A lone tryptophan stands out among the residues of this site, which also offers phenylalanines, aliphatic side chains and several acidic groups. The target is a VOC domain-containing protein from Rhodococcus, and its partner is a 91-residue minibinder. Every structure and binding effect described here is computed rather than measured.

Target sequence: MGKRTNVIDHVTFIYRKENLDAAQAELSAALGITDWDGPTEFERFGIIQVQSVSAGVELLAPTGDHGFIADYLKEHGEGFFALIYGVENLDKAVRETRARGIEPVLDGDGSPLVIDSMVGGADGGLAHPTWAGKVTVYKEVPLQPVAGLNLYLGEIEAVGN

Starting binder sequence: SLAFLADYFKPGWVRGFVKHLREGDREKLRAVAKSAFNVMSTSSAEEFLEEAAEGLGLSEPDDDLIDEVEDAVSDDEEVLRKLRRVLRRRR

The predicted pose of the binder on its target:
Amino acid sequence: MGKRTNVIDHVTFIYRKENLDAAQAELSAALGITDWDGPTEFERFGIIQVQSVSAGVELLAPTGDHGFIADYLKEHGEGFFALIYGVENLDKAVRETRARGIEPVLDGDGSPLVIDSMVGGADGGLAHPTWAGKVTVYKEVPLQPVAGLNLYLGEIEAVGN
Amino acid sequence: SLAFLADYFKPGWVRGFVKHLREGDREKLRAVAKSAFNVMSTSSAEEFLEEAAEGLGLSEPDDDLIDEVEDAVSDDEEVLRKLRRVLRRRR
Repeated sequence: MGKRTNVIDHVTFIYRKENLDAAQAELSAALGITDWDGPTEFERFGIIQVQSVSAGVELLAPTGDHGFIADYLKEHGEGFFALIYGVENLDKAVRETRARGIEPVLDGDGSPLVIDSMVGGADGGLAHPTWAGKVTVYKEVPLQPVAGLNLYLGEIEAVGN
Repeated sequence: SLAFLADYFKPGWVRGFVKHLREGDREKLRAVAKSAFNVMSTSSAEEFLEEAAEGLGLSEPDDDLIDEVEDAVSDDEEVLRKLRRVLRRRR
């Protein structure tokens, strides 16, 4: 048991809602993925998520025409969105990344913006409803754009990895 | 992922921007504004301006608020271009 560290933990793709099932089927066929979790709807954020934590693939779709994901689709189209690099200790990794001259996205008080998908509430993260007993840690810090990529550092631990 | 960032953290970005502006903390104002606008979509940036205006007690963004936001991101040409596109759409 452990975290996927010093490797890519997962990649995130964005699709229109009507194309999500087809994209999932194509990726399943192409990559042999059989353990998708979802679809899970996060109504507050206007998204649908499907993810295989073990395979490192996450799919997102907007539920409507408004919200960050809907805007992203309008501006960039379907397909690749982000890459999450796995680290052992997120705070340490963020400090080391800053020491190398790469800045994280900041929250409103000016500290690195941490997204914790195991914590509920609008201000504290996202309580993923189906990950209890499957995922023990899921924390991410987005970096400012690096080499044209939406890049995150992620401290992510699933049972049985 | 970045998917939740703008919608999840936009209230905190708005609140932080307004706070730093009121307190005169120019360093944090610039850091937060540049950080947020660099990752926001055009639609989220429009909402940020409306919500920041609301936080300042305004019915809509005024020239002073727009000037403050432009100044805060003024050293990032790409972010400034995004902001100016947002401002043209409001006309």

All replacements are in the binder. Each mutant is made from, and compared with, the running best, which is initially the starting binder.

Is Leu2Lys with Ala6Asp and Ser35Arg an upgrade?

Prediction: No, a large downgrade. Beforehand, binder Leu2 touches target Asn150, Ala6 rests on target Phe68, and Ser35 hydrogen-bonds to target Leu106 and Gln144. New charges may suit these spots poorly, but the mutant cannot be placed reliably, so its contacts are unknown.

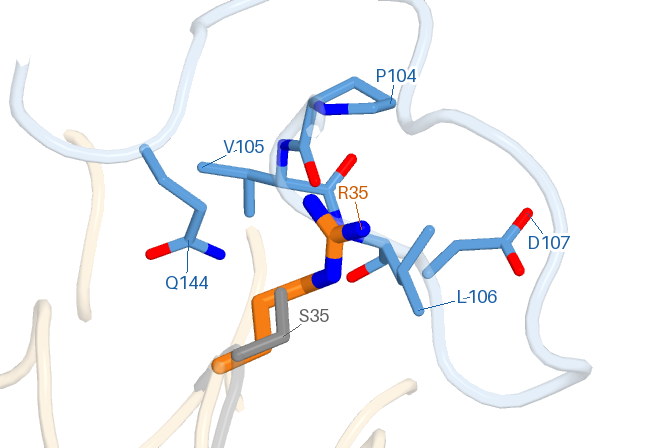
Ser35Arg is overlaid on the earlier pose, with the old side chain gray, the new one orange, and target residues including Leu106 and Gln144 blue. The close-ups each come from a single predicted structure, whose polar contacts are dashed; the discussion ignores those that don't recur across predictions.

What is the expected affinity change for the Tyr8Ala mutant?

Prediction: An increase. In the binder's first helix, tyrosine touches target Phe45 and hydrogen-bonds to the target backbone from Asp123 to Gly125. Alanine keeps only the Phe45 contact, while binder Phe4 moves onto target Phe81. A smaller side chain may let the helix settle better. This mutant becomes the running best.

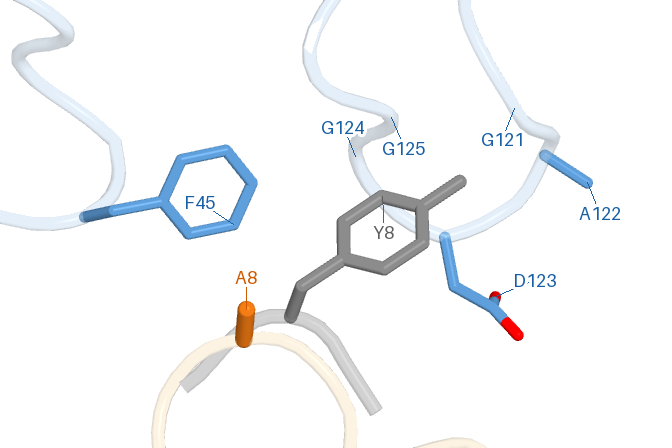
Tyr8Ala is shown with target Phe45 and Gly121 through Gly125.

What happens to binding with Leu2Ala, Ser35Ala and Val39Phe?

Prediction: It likely drops sharply. The binder shifts, and position 2 trades target Pro142 and Tyr152 for Ile115 and Glu140. In the second helix, Phe39 reaches target Pro142, but Ala35 loses the hydrogen bonds to target Leu106 and Gln144, plausibly part of the cost.

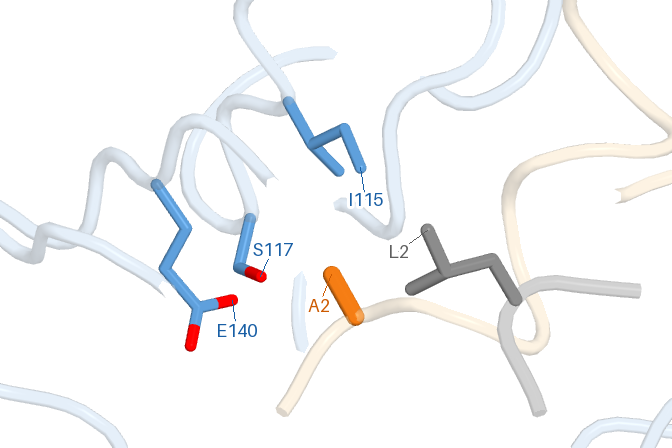
Leu2Ala is shown with target Ile115, Ser117 and Glu140.

Is Ala3Ser with Asp7Gly and Val39Ala an upgrade?

Prediction: No, a steep downgrade. Binder Ser3 gains contact with target Ile69 and Phe81, but Gly7 only grazes target Phe68, and Ala39 leaves target Val105. Lost packing and a flexible glycine within the helix may both contribute.

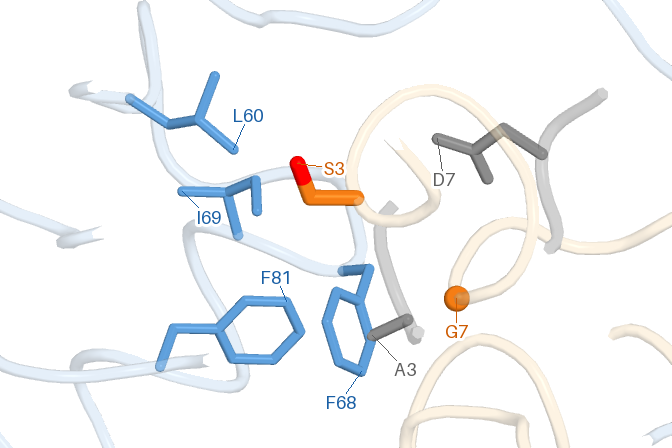
Ala3Ser and Asp7Gly appear with target Phe68, Ile69 and Phe81.

What affinity change is expected from Leu2Ser, Asp7Pro and Phe9Glu?

Prediction: A decrease. In a shifted pose, binder Pro7 loses target Phe68, and position 9 leaves target Leu113 and Ile115 for Phe45 and the Phe68 backbone. That nonpolar pair probably suits a ring better than a carboxylate, and proline may strain the helix.

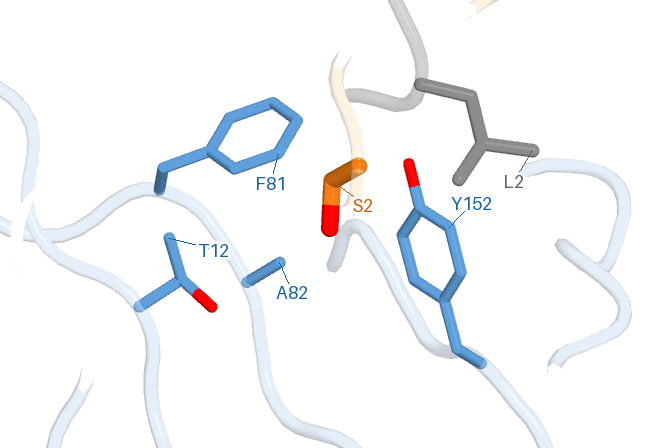
Leu2Ser is shown with target Phe81 and Tyr152.

How does binding respond to Asp7Tyr, Ala8Asn and Glu47Leu?

Prediction: It likely goes down. Binder Tyr7 stays on target Phe68, Asn8 swaps packing for hydrogen bonds to the target backbone at Phe45 and Phe68, and position 47 still lacks a lasting partner. Packing lost elsewhere, including binder Phe9 against target Ile115, may outweigh the new bonds.

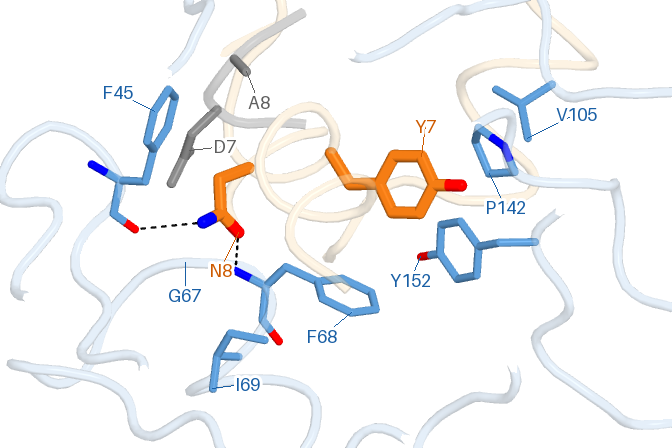
Asp7Tyr and Ala8Asn appear with target Phe45 and Phe68.

Is Ser1Leu with Gly16Glu and Val39Met an upgrade?

Prediction: No, a large downgrade. Binder position 1 gives up a backbone hydrogen bond to target Asn150 and moves to target Phe42 and Gln49. Glu16 meets the similarly acidic target Asp109, while Met39 adds target Pro142. The binder shifts and sheds some first-helix packing, but no single replacement can be blamed.

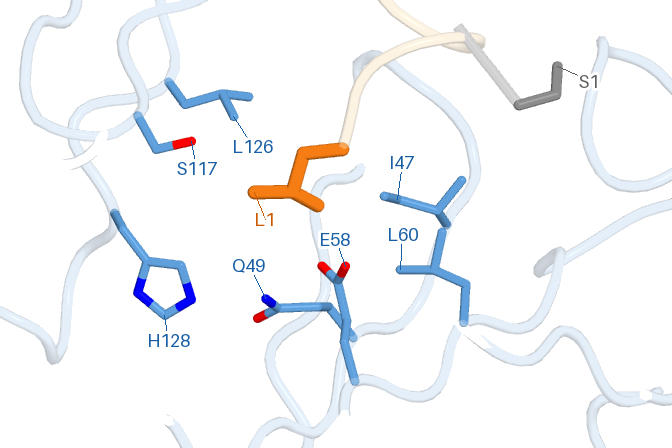
Ser1Leu is shown with target Ile47, Gln49 and Glu58.

What is the expected affinity change for Leu5Ala?

Prediction: A decrease. Leu5, in the binder's first helix, nestles against target Ile115, Pro142 and Tyr152, whereas alanine merely brushes Ile115. A methyl group is probably too short to fill this hydrophobic space.

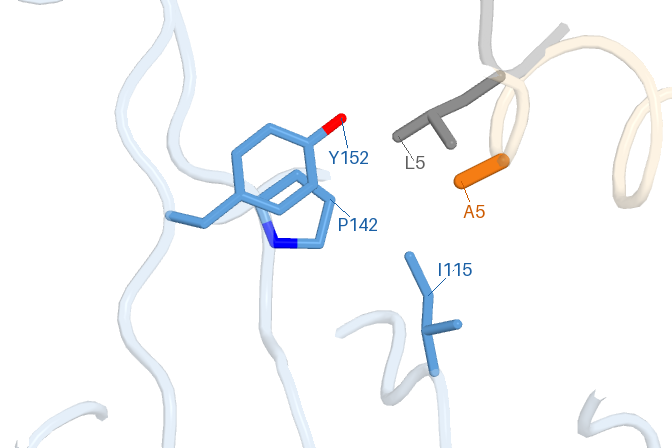
Leu5Ala appears with target Ile115, Pro142 and Tyr152.

What happens to binding with Phe4Tyr, Asp7Asn and Phe9Ile?

Prediction: It likely falls a long way. The binder's ring at position 4 leaves target Leu60, Ile69 and Phe81 for the region around Ile115 and Leu126. Binder position 7 moves from target Phe68 to Phe45, and Ile9 keeps target Leu113 but loses Ile115. Vacating the hydrophobic cluster may be costly, though what drives the move is unclear.

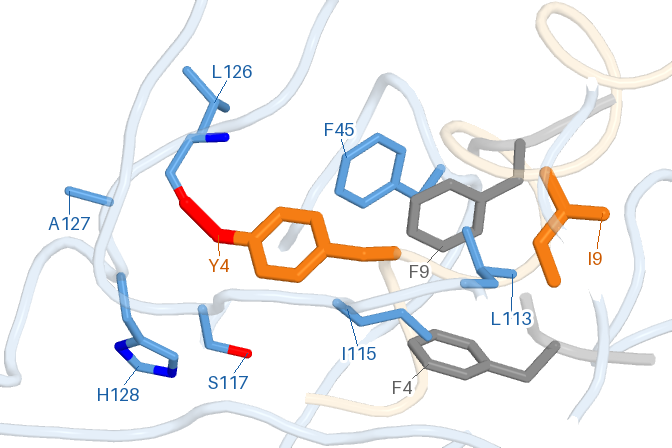
Phe4Tyr and Phe9Ile are shown with target Leu113, Ile115 and Leu126.

Is Phe9Tyr with Val39Met and Thr42Leu an upgrade?

Prediction: Yes, a large upgrade. Binder Tyr9 retains target Leu113 and Ile115, adds Leu126, and hydrogen-bonds to the target backbone at Val114 and Asp116. The longer Met39 spans target Val105 and Pro142, and Leu42 engages target Asp71, where threonine had no stable contact.

The pose also shifts, bringing binder Ser1 against target Thr12, Phe81 and Tyr152. The gain may reflect this overall fit and cannot be assigned to one replacement. All three enter the running best.

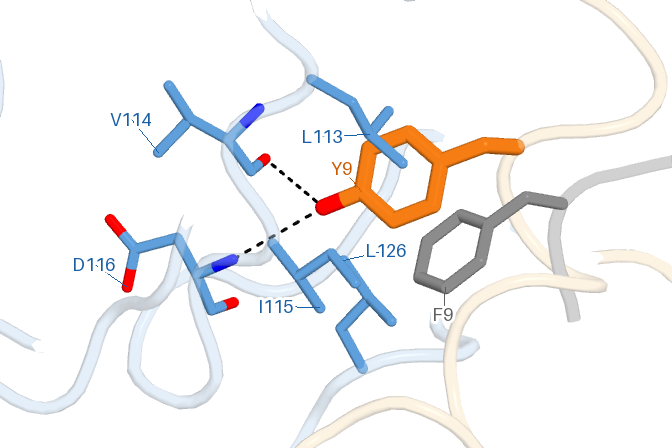
Phe9Tyr appears with target Leu113 through Asp116 and Leu126.

What affinity change is expected from Leu2Gly, Phe4Tyr and Lys10Leu?

Prediction: None to speak of. Binder Gly2 keeps the backbone hydrogen bond to target Glu140 but loses leucine's packing against target Ile115, Trp131 and Tyr138. Tyr4 adds a hydrogen bond to target Gln49, and position 10 remains without a steady partner. Gain and loss may cancel, and the running best stands.

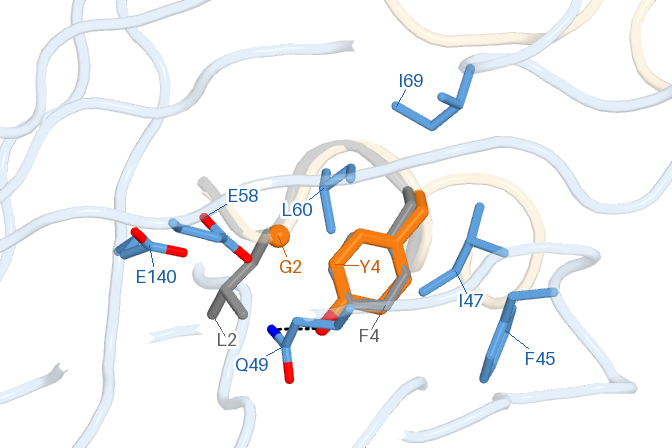
Phe4Tyr and Leu2Gly are shown with target Gln49, Leu60 and Glu140.

What happens to binding with Phe4Tyr, Leu29Ala and Asn38Ile?

Prediction: It likely goes up. Binder Tyr4 keeps its ring among target Phe45, Ile47, Leu60 and Ile69 while hydrogen-bonding to Gln49. Ile38 makes a nonpolar contact with target Val105, which asparagine only skimmed, and position 29 has no lasting contact either way. Binder Arg81 also gains a salt bridge to target Glu75. The contributions cannot be separated, and all three replacements are carried forward.

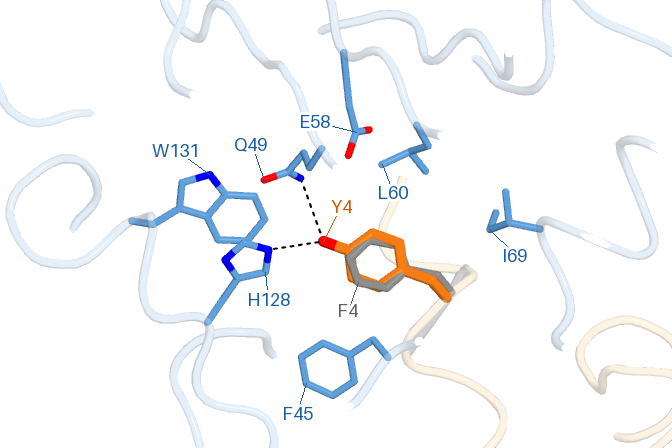
Phe4Tyr appears with target Phe45, Gln49, Leu60 and Ile69.

Is Leu2Gln with Ser41Leu and Leu42Lys an upgrade?

Prediction: No, a severe downgrade. Binder Gln2 gains hydrogen bonds but loses target Trp131 and Tyr138. Leu41 reaches target Asp71 and Tyr72, while Lys42 lets go of Asp71 despite its opposite charge. The bond from binder Tyr4 to target Gln49 also disappears, suggesting a disturbance beyond the replaced positions.

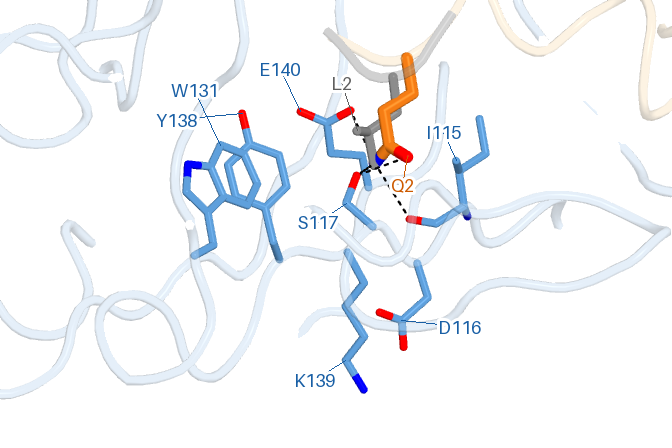
Leu2Gln is shown with target Ile115, Ser117, Trp131 and Glu140.

What is the expected affinity change for Arg85His?

Prediction: Essentially none. Arg85, in the binder's fifth helix, forms a salt bridge with target Glu75 that histidine does not maintain. The bridge appears dispensable, perhaps because binder Arg81 pairs with the same glutamate. The running best keeps arginine.

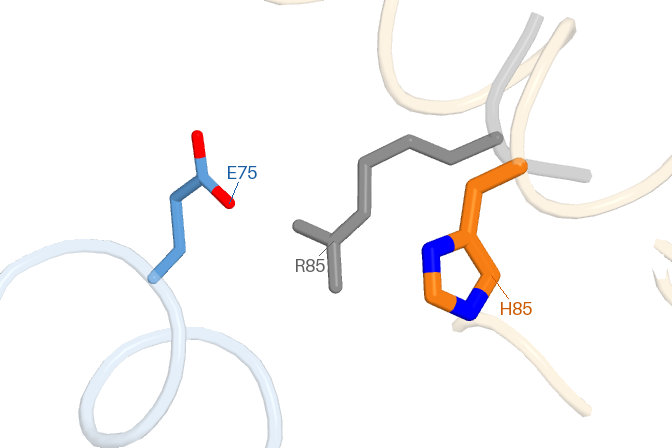
Arg85His appears with target Glu75.

How does binding respond to Ile38Arg, Met39Ser and Leu42Thr?

Prediction: It likely weakens. Binder Arg38 leaves target Val105 and hydrogen-bonds to target Leu143 and Asn150. Ser39 loses methionine's close fit against target Val105 and Pro142, and Thr42 keeps only the backbone bond to target Asp71. The new polar contacts apparently fail to repay the lost packing.

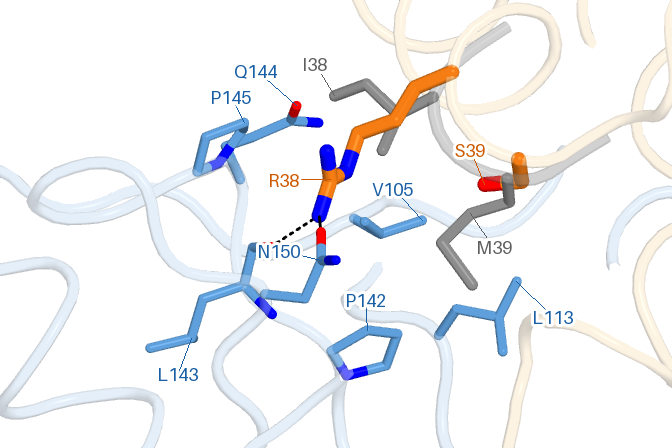
Ile38Arg and Met39Ser are shown with target Val105, Pro142 and Asn150.

Is Tyr9Leu an upgrade?

Prediction: No, more of a sidegrade. Binder Leu9 keeps target Leu113, exchanges Ile115 for Leu126, and loses the hydrogen bond to the target's Val114 backbone. Nonpolar packing seems sufficient here, although Tyr9 stays in the running best.

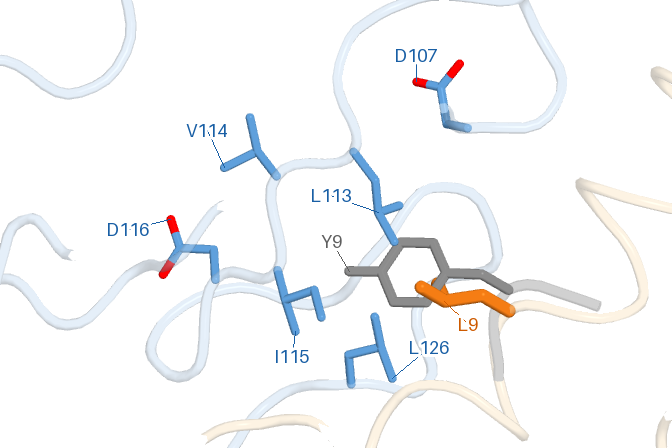
Tyr9Leu appears with target Leu113, Val114, Ile115 and Leu126.

What affinity change is expected from Ser1Asp, Met39Phe and Asp76Asn?

Prediction: A decrease. Binder Asp1 loses serine's backbone hydrogen bonds to target His10, Thr12 and Glu58, and its negative charge probably repels Glu58. Phe39 adds target Tyr152 to methionine's contacts, and position 76 still only grazes target Pro145. The charge clash is a plausible cause, though it is not tested alone.

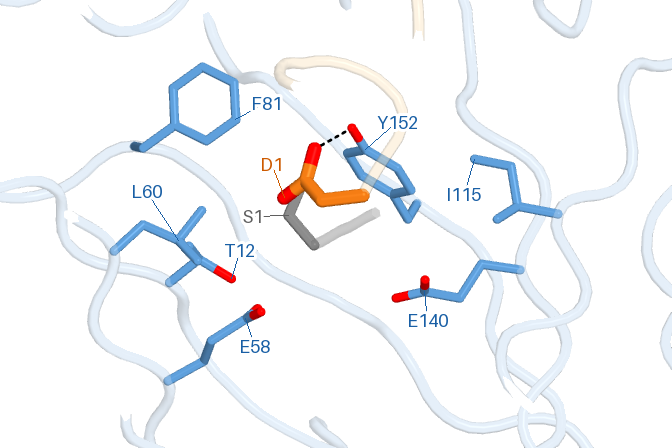
Ser1Asp is shown with target Thr12, Glu58 and Tyr152.

What happens to binding with Tyr4Phe, Tyr9Phe and His20Tyr?

Prediction: It likely stays put. Binder Phe4 and Phe9 lose their hydrogen bonds to target Gln49 and Val114 but keep most of the packing. Tyr20 bonds to the target backbone at Asp109 instead of Gly108. The rings at 4 and 9 seem to matter more than their hydroxyls, unless Tyr20 compensates. The running best is unchanged.

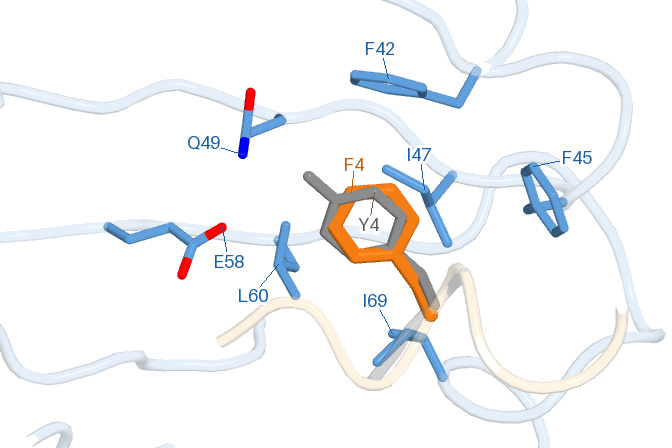
Tyr4Phe appears with target Phe42, Ile47, Gln49, Leu60 and Ile69.

The best design overall carries Phe4Tyr, Tyr8Ala, Phe9Tyr, Leu29Ala, Asn38Ile, Val39Met and Thr42Leu, and is predicted to bind far better than the starting binder.

Final sequence: SLAYLADAYKPGWVRGFVKHLREGDREKARAVAKSAFIMMSLSSAEEFLEEAAEGLGLSEPDDDLIDEVEDAVSDDEEVLRKLRRVLRRRR

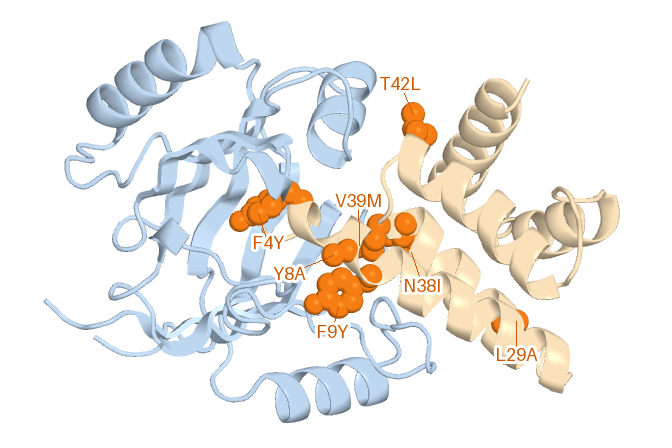
The whole final complex shows the target in pale blue and the binder in pale orange, with side chains that differ from the start as orange spheres.

Against this target, the predictions favor an interface built around the binder's N-terminus and first helix. They favor a small, uncharged serine at position 1 near target Glu58, an aromatic ring at 4 against target Leu60 and Ile69, leucine at 5 against target Ile115, and a compact alanine at 8. Tyrosine, phenylalanine or leucine serves at 9, beside target Leu113. Binder Leu2 reaches target Trp131, although glycine is tolerated there in one combination.

Further along, the favored design keeps binder Ser35 bonded to the target's Leu106 backbone, sets nonpolar Ile38 and Met39 on target Val105, and places Leu42 against target Asp71. Support for these choices comes only from combined replacements.

The predictions disfavor shrinking binder Leu5 to alanine or keeping a bulky tyrosine at 8. With less certainty, they also disfavor acidic residues at 1 or 9, helix breakers at 7, and very small side chains at 39. In general, they reward preserving hydrophobic packing more reliably than adding hydrogen bonds.